The target is a SnoaL-like domain-containing protein from Streptococcus.

Target sequence: MTILEHYFYLSDLAVTDKRSLQKLCCLFKDDAIIEANDGHRYSGRREIDSFFTEFFSRNAETRHLYDIRELSDTVQQANWGVVCRRKNGAYIALTGTDIAEVEDGKISHLTITSNN

Starting minibinder: MKEEKKEKKGIKFKKVFKSAKEKGDWSIAFELVKDIAEIAKKGGDSEKDQEKILRRVVLFWAIPSGNLSEEEIKELYKKLKKE

Predicted structure:
Amino acid sequence: MTILEHYFYLSDLAVTDKRSLQKLCCLFKDDAIIEANDGHRYSGRREIDSFFTEFFSRNAETRHLYDIRELSDTVQQANWGVVCRRKNGAYIALTGTDIAEVEDGKISHLTITSNN
Amino acid sequence: MKEEKKEKKGIKFKKVFKSAKEKGDWSIAFELVKDIAEIAKKGGDSEKDQEKILRRVVLFWAIPSGNLSEEEIKELYKKLKKE
Repeated sequence: MTILEHYFYLSDLAVTDKRSLQKLCCLFKDDAIIEANDGHRYSGRREIDSFFTEFFSRNAETRHLYDIRELSDTVQQANWGVVCRRKNGAYIALTGTDIAEVEDGKISHLTITSNN
Repeated sequence: MKEEKKEKKGIKFKKVFKSAKEKGDWSIAFELVKDIAEIAKKGGDSEKDQEKILRRVVLFWAIPSGNLSEEEIKELYKKLKKE
């Protein structure tokens, strides 16, 4: 299982399971960087943990699809799609691309691009 | 990272998506994501639009279960496209 496969697997579990949310956050290095589609950059353990906690708090249920390519020993790319049921009952769906840099078995840098 | 116990549910989920990718079921699942996004983007407020979204969500959730054959998934998707 590649690290991005693990990331997407844990992402769907993290919506309802705090242990899976903790495991997802632990996939990242303490000094990792997330460049989100909104143009914001989240740097370091505290901001990364907050990013995922806030993101998953809005959803009642999610399901990701992903097609992962290893571009090199240290870089992985995922083309993904997700259907989310928000807590307010609304359904949304998105597609996008993630590029992850990996160091010492953890994500050091994640770039998230959503298709609008 | 600790690999003490892998969850059996995760193994089942991966099996279904691997099979779907190889047989094209993943392609239909991905098209469902796009279809849902488009209906929701166009407003999606009418009862008919909400029903269209829900029917697509139900099929989307059913695909990774492994309970539907590739042919059954294609037939169900064809019916959705005729709406």

Nothing here has been tested in the lab: the structures and all effects on binding are computed predictions.

What happens when the starting binder, our first baseline, takes the mutations F17L + A40V + F60L?

Result: Predicted affinity falls. On the binder's third helix, F60 rests against the target's R63, L65 and V83, whereas the smaller leucine only grazes L65 and V83. Binder W61 also loses its hydrogen bond to target E61. L17 keeps the strand's contact with target L65, and V40, on the second helix, merely brushes target Y91 and I92. Losing the broad ring at 60 is a plausible cause, though the mutations are not tested separately.

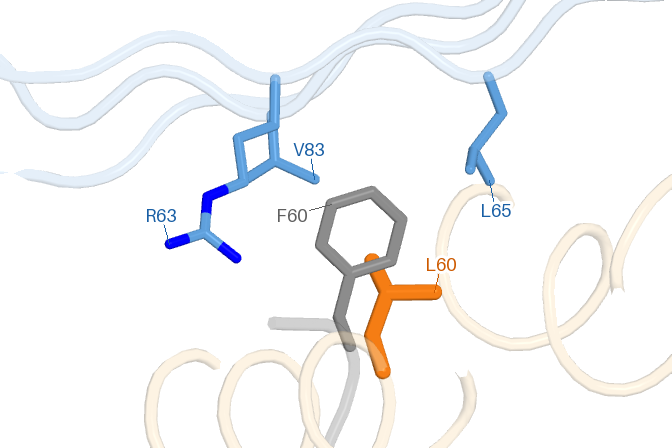
F60L beside target R63, L65 and V83, with the old side chain in gray, the new one in orange and target residues in blue. In every panel, a dashed line is a polar contact in that particular model; the text goes by what most predictions agree on, which may be fewer bonds.

How does the binder respond to W61F + P64V + S69T?

Result: The calculation favors this variant, and it becomes the baseline. Phenylalanine at 61 cannot make tryptophan's hydrogen bond to target E61, but it still lies against E61, R63 and V83. V64 settles against target R63, which proline hardly reached, and removing a proline may also steady the third helix. Loop position 69 has no lasting contact before or after. The binder shifts, bringing its F30 onto target G81 and taking its W26 off target D67.

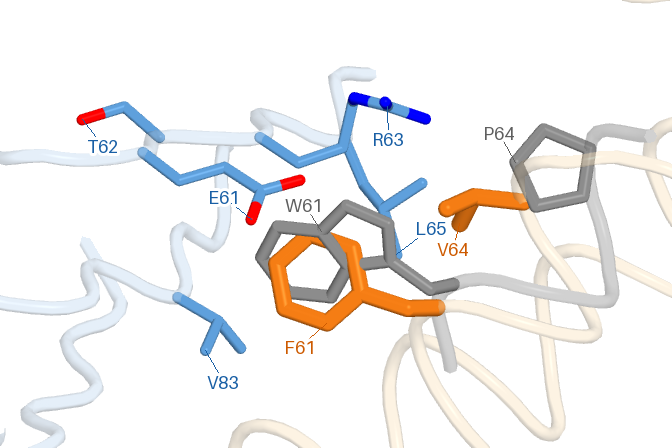
W61F and P64V with target E61, T62, R63, L65 and V83.

What does K18A + K41Y do?

Result: Predicted affinity drops sharply. K18, on the binder's strand, had a glancing contact with target Y66, and K41, on the second helix, leaned against target N116. Neither replacement holds a steady contact, and the binder moves. Such modest losses do not readily explain so large a fall, although removing positive charges may be unhelpful against a fairly acidic target.

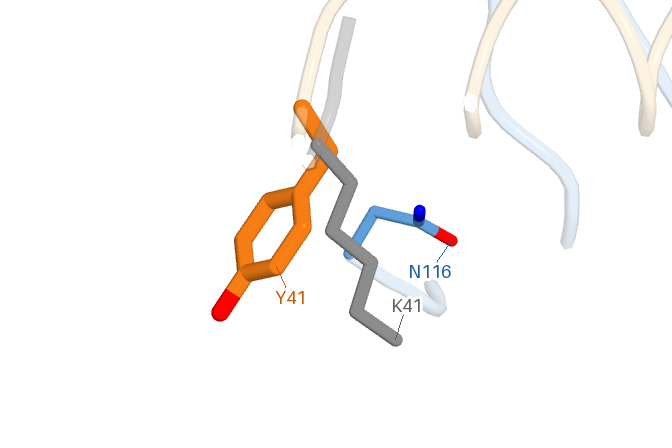
K41Y and target N116.

Where does K14L + F30Q + V57A lead?

Result: This combination is disfavored by the calculation. F30, on the binder's second helix, covered target L65, W80, G81 and T95, while polar glutamine keeps only a light touch on L65. Loop residue L14 gains a contact with target Y66, and A57, on the third helix, still meets target Y91 as valine did. The shifted binder picks up some packing elsewhere, but that may be poor compensation for uncovering the patch beneath F30.

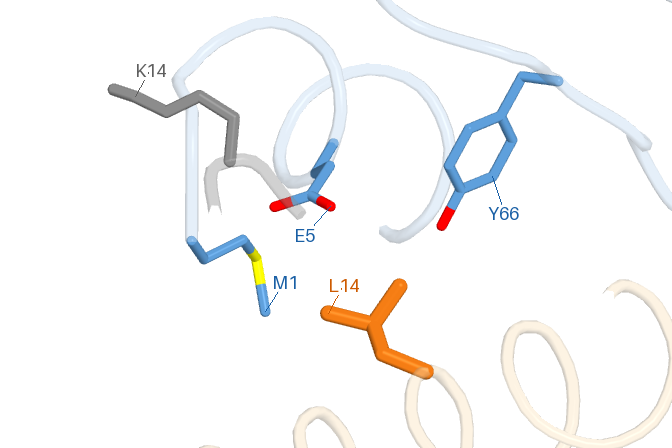
K14L with target M1, E5 and Y66, the old binder laid onto the new pose.

How does F17I + A37R + S65N fare?

Result: Down goes the predicted affinity, despite new hydrogen bonds. On the second helix, A37 sat against target A93; arginine extends to L94 and bonds to the backbone of N115 and N116. Binder N65 hydrogen-bonds to target R63, which serine only skimmed, and position 17 has no steady contact either way. The binder shifts, however, and its F30 leaves target T95. Polar bonds must compete with water, so they may be worth less than the fit they disturb.

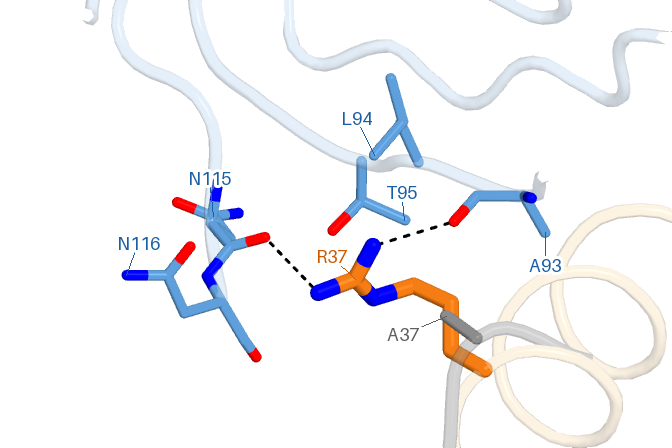
A37R with target A93, L94, T95, N115 and N116.

What is the effect of V33I + I53A + F60I?

Result: The variant is strongly disfavored, and the calculation cannot place it on the target with confidence. In the baseline, binder V33 sits over target G81, I53 grazes target Y91, and F60 spans target R63, L65 and V83. Isoleucine might crowd the close approach at 33 while failing to cover the ring's footprint at 60. Without a reliable structure, both ideas remain inferences.

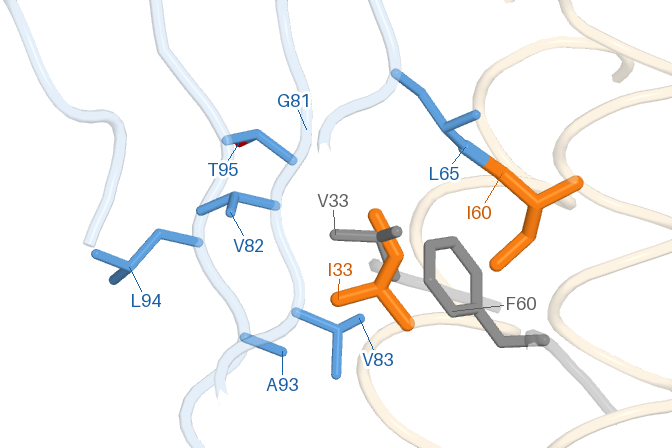
V33I and F60I with target L65, G81, V82, V83, A93, L94 and T95.

What comes of K18T + F60A?

Result: Predicted affinity falls steeply, and no dependable binding position emerges. Alanine strips away the binder ring that lay across target R63, L65 and V83, probably leaving a gap. Threonine replaces a lysine that only brushed target Y66. F60A is the more obvious suspect, but the earlier variant that changed K18 also did very badly, so the blame may be shared.

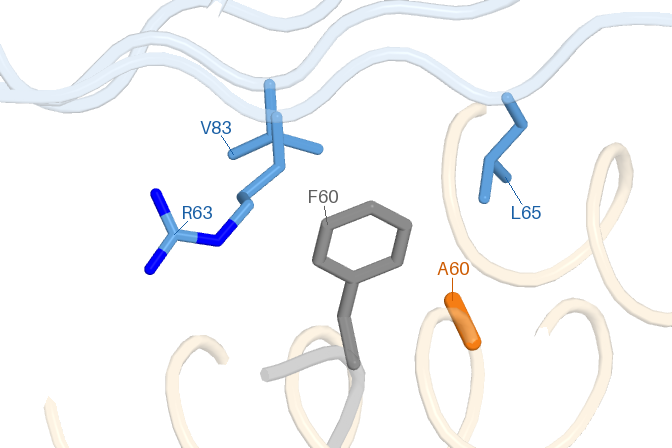
F60A with target R63, L65 and V83.

How does the calculation treat V33L + F60E?

Result: It disfavors the pair heavily and finds no convincing complex. Leucine lengthens the binder side chain facing target G81. Glutamate at 60 might seem a natural partner for target R63, but F60 also covers the greasy L65 and V83, where a charge would be costly to bury. This site appears to need nonpolar surface more than an opposite charge.

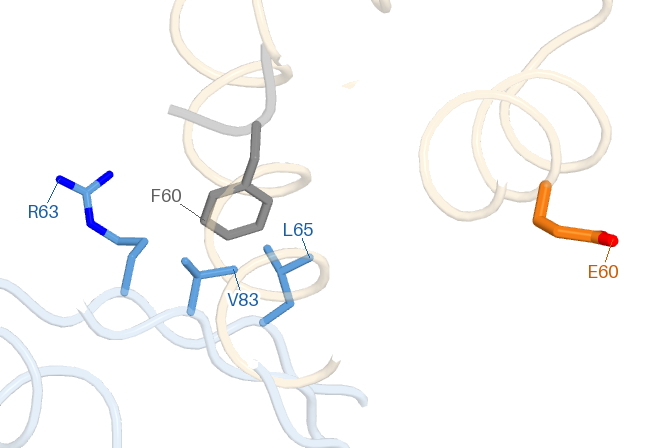
F60E with target R63, L65 and V83, the variant laid onto the earlier design's pose.

What happens with A40I + V57A + S65D?

Result: Predicted affinity rises, and these mutations join the baseline. Binder D65, on the third helix, turns serine's faint contact with target R63 into a salt bridge. I40 just reaches target Y91, I92 and A93, where alanine had no steady contact, and A57 stays against Y91. Binder F17, A29 and I36 also gain packing on target Y66, L65 and V83, respectively. The salt bridge is an appealing explanation, though it is not isolated. V57A has now appeared in both a disfavored and a favored variant, a reminder that outcomes belong to whole combinations.

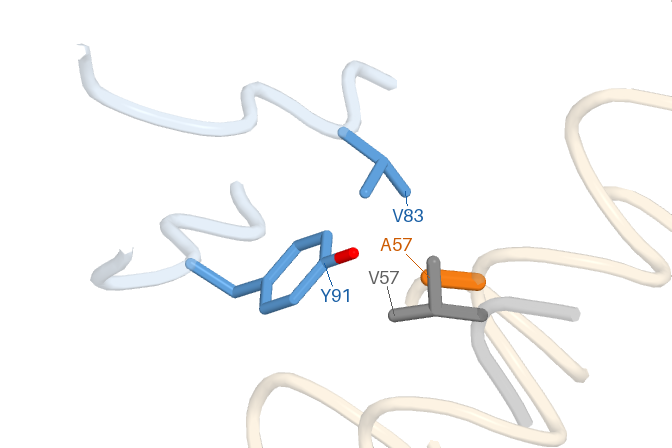
V57A with target V83 and Y91.

What does K9L + A37L + I53M change?

Result: The calculation prefers the baseline. Binder L37 contacts target A93 just as alanine did, M53 takes over isoleucine's contact with target Y91, and loop position 9 stays clear of the target. The contacts therefore do not explain the decline. Still, both variants that enlarge A37 are disfavored, which hints that a small residue fits best there.

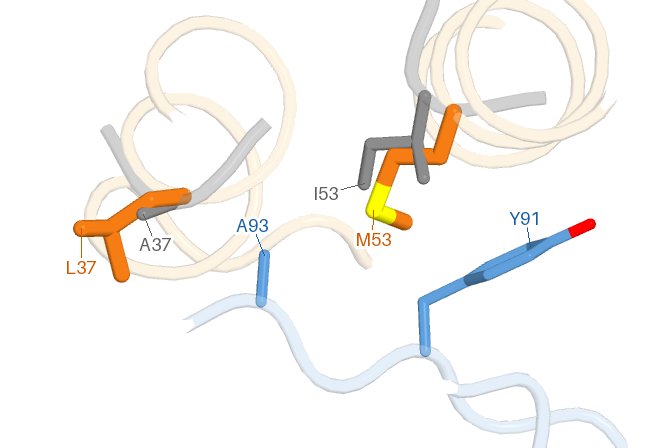
A37L and I53M with target Y91 and A93.

How about V33Y + L54K + F60D?

Result: There is a large fall in predicted affinity, with the binder's placement left uncertain. Tyrosine puts a bulky ring where binder V33 met target A93. Lysine replaces the leucine against target Y91, and aspartate replaces the ring over target R63, L65 and V83. Crowding at one site and charges at nonpolar ones could each do damage.

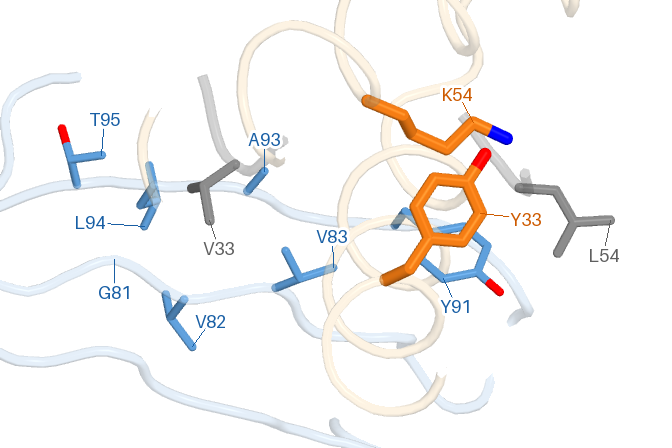
V33Y and L54K with target G81, V82, V83, Y91, A93, L94 and T95, the variant laid onto the earlier design's pose.

What follows from F30N + F60L + D65K?

Result: This variant is disfavored by a wide margin and yields no trustworthy pose. The binder gives up the F30 ring against target T95 and the F60 ring against target R63, L65 and V83. Lysine at 65 also puts a positive charge where aspartate paired with R63. F60L still allowed a modelled complex in the first variant, so the accompanying mutations or the changed baseline probably contribute here.

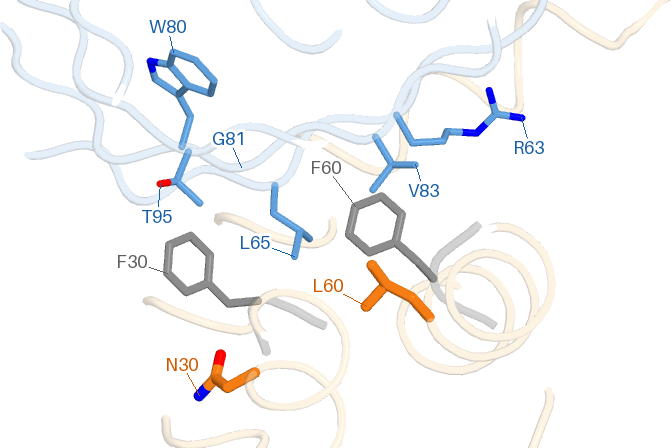
F60L and F30N with target R63, L65, W80, G81, V83 and T95, the variant laid onto the earlier design's pose.

What does the binder make of G10L + K14L?

Result: Predicted affinity is essentially unchanged, so the baseline stays. Neither loop position had a steady contact before. Now L10 lies against target M1, H6 and Y9, L14 meets target M1 and E5, and binder K18 forms a salt bridge with E5. These additions near the target's N-terminus bring no net gain, perhaps because pinning down a flexible loop has its own cost.

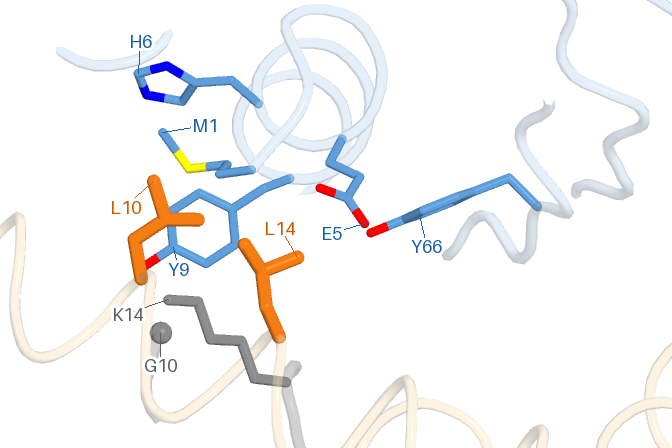
G10L and K14L with target M1, E5, H6, Y9 and Y66.

And what about G10L + F13Q?

Result: The pair is favored by the calculation and is carried into the baseline. The mutated loop residues do little directly: L10 has no steady contact, and Q13, replacing a ring that had none, only brushes target E70. But the binder shifts, and its F17 makes a backbone hydrogen bond with target I68, while its K18 rests against target D67 and forms a salt bridge with it. The altered loop may let the binder's strand line up along the target's strand. Since G10L was also in the neutral variant, F13Q may matter, though it is never tried alone.

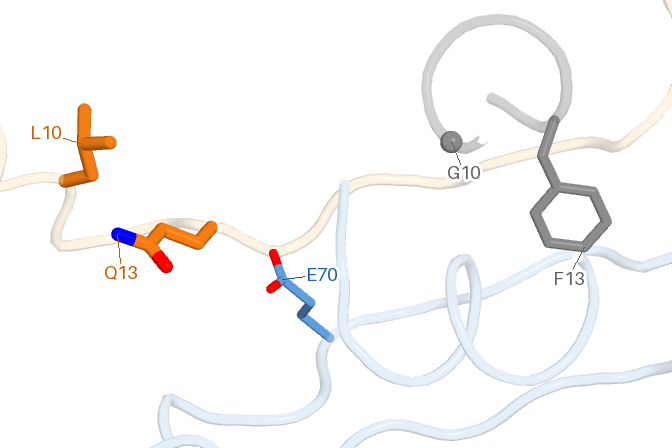
F13Q and G10L with target E70, the old binder laid onto the new pose.

How does K5S + K6I + K34Q play out?

Result: Predicted affinity declines. On the binder's first helix, I6 gains a contact with target Y9, and binder K9 and L10 join it there. Position 5 stays off the target, and Q34, on the second helix, grazes target T95 as lysine did. Meanwhile the binder moves, losing the F17 backbone bond to target I68 and the K18 salt bridge to target D67. The new packing seems a poor trade for those strand contacts.

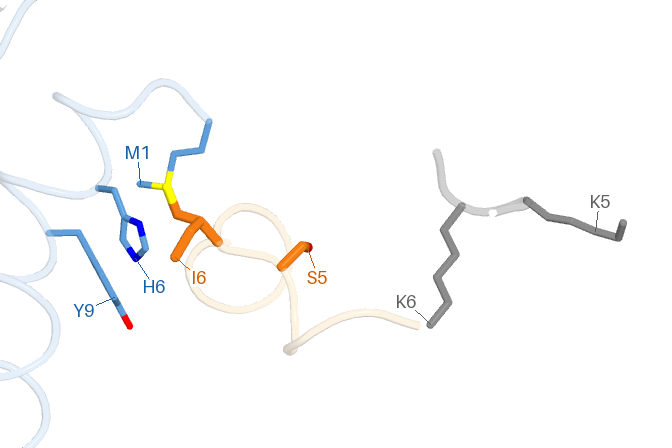
K6I and K5S with target M1, H6 and Y9, the old binder laid onto the new pose.

What is the outcome of I40Y + V64K + D65W?

Result: The calculation strongly disfavors it and cannot settle on a bound arrangement. Binder V64 and D65 both lay against target R63. Lysine now brings a like charge to that neighborhood, and tryptophan replaces the salt bridge with bulk. Tyrosine also enlarges position 40, near target Y91, I92 and A93. Repulsion and crowding are both plausible, but cannot be told apart.

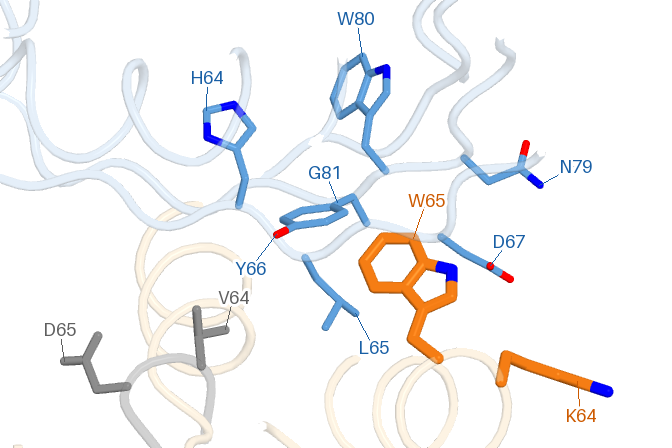
D65W and V64K with target H64, L65, Y66, D67, N79, W80 and G81, the variant laid onto the earlier design's pose.

What happens with V64L + D65E?

Result: Predicted affinity falls, conservative though both mutations are. Binder L64 still contacts target R63, and E65 keeps the salt bridge, but the longer acid also comes close to the negatively charged target E61. The binder shifts, and its F17 and K18 again lose their hold on target I68 and D67. Side-chain length, as well as charge, seems to matter around R63.

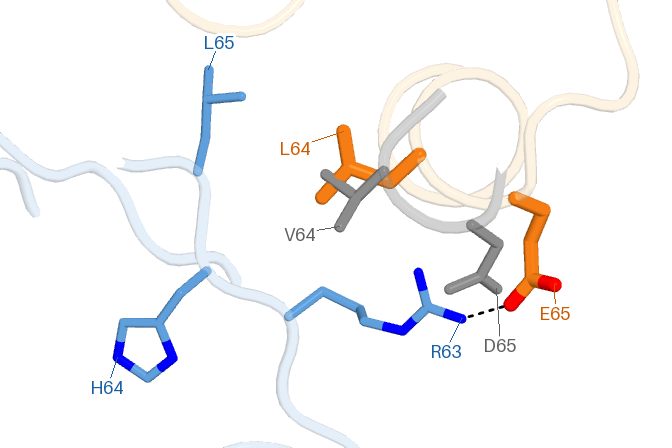
V64L and D65E with target R63, H64 and L65.

The best design overall carries G10L + F13Q + A40I + V57A + W61F + P64V + S65D + S69T. Its predicted affinity is far above that of the starting binder, and its interface is modelled with confidence.

Final minibinder: MKEEKKEKKLIKQKKVFKSAKEKGDWSIAFELVKDIAEIIKKGGDSEKDQEKILRRAVLFFAIVDGNLTEEEIKELYKKLKKE

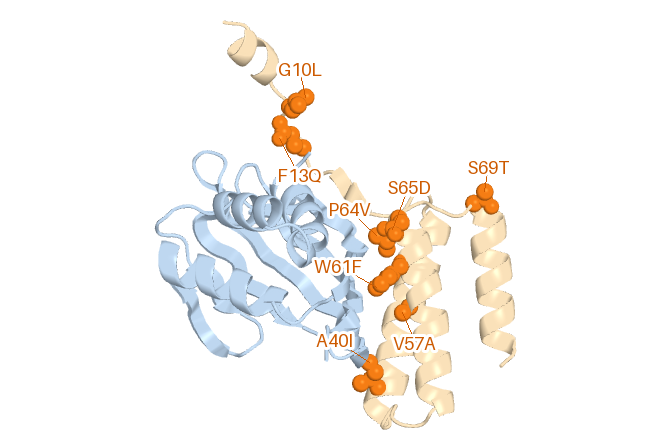
The final complex, with the target in pale blue, the binder in pale orange and side chains that differ from the start as orange spheres.

For this target, the predictions favor nonpolar cover across its strands. Binder F60 and F61 lie over R63 and V83, with F60 also reaching L65, and every variant replacing F60 is disfavored. Binder W26, A29 and F30 surround target L65, and both variants that make F30 polar lose ground. Compact V33 and A37 suit the surface around target G81 and A93, with I36 alongside, while binder I53, L54 and A57 meet target Y91.

Around that core, the predictions favor well-placed polar partners: a short acid at binder 65, beside V64, for target R63, lysine at binder 18 for target D67, and backbone hydrogen bonds from binder F17 and S19 to target I68 and Y66. They argue against shrinking or charging position 60, enlarging 33 or 37, putting positive charge at 64 or 65, and gaining peripheral contacts at the expense of the strand pairing. Because the mutations always come in groups, these preferences are patterns across variants, with no single substitution tested on its own.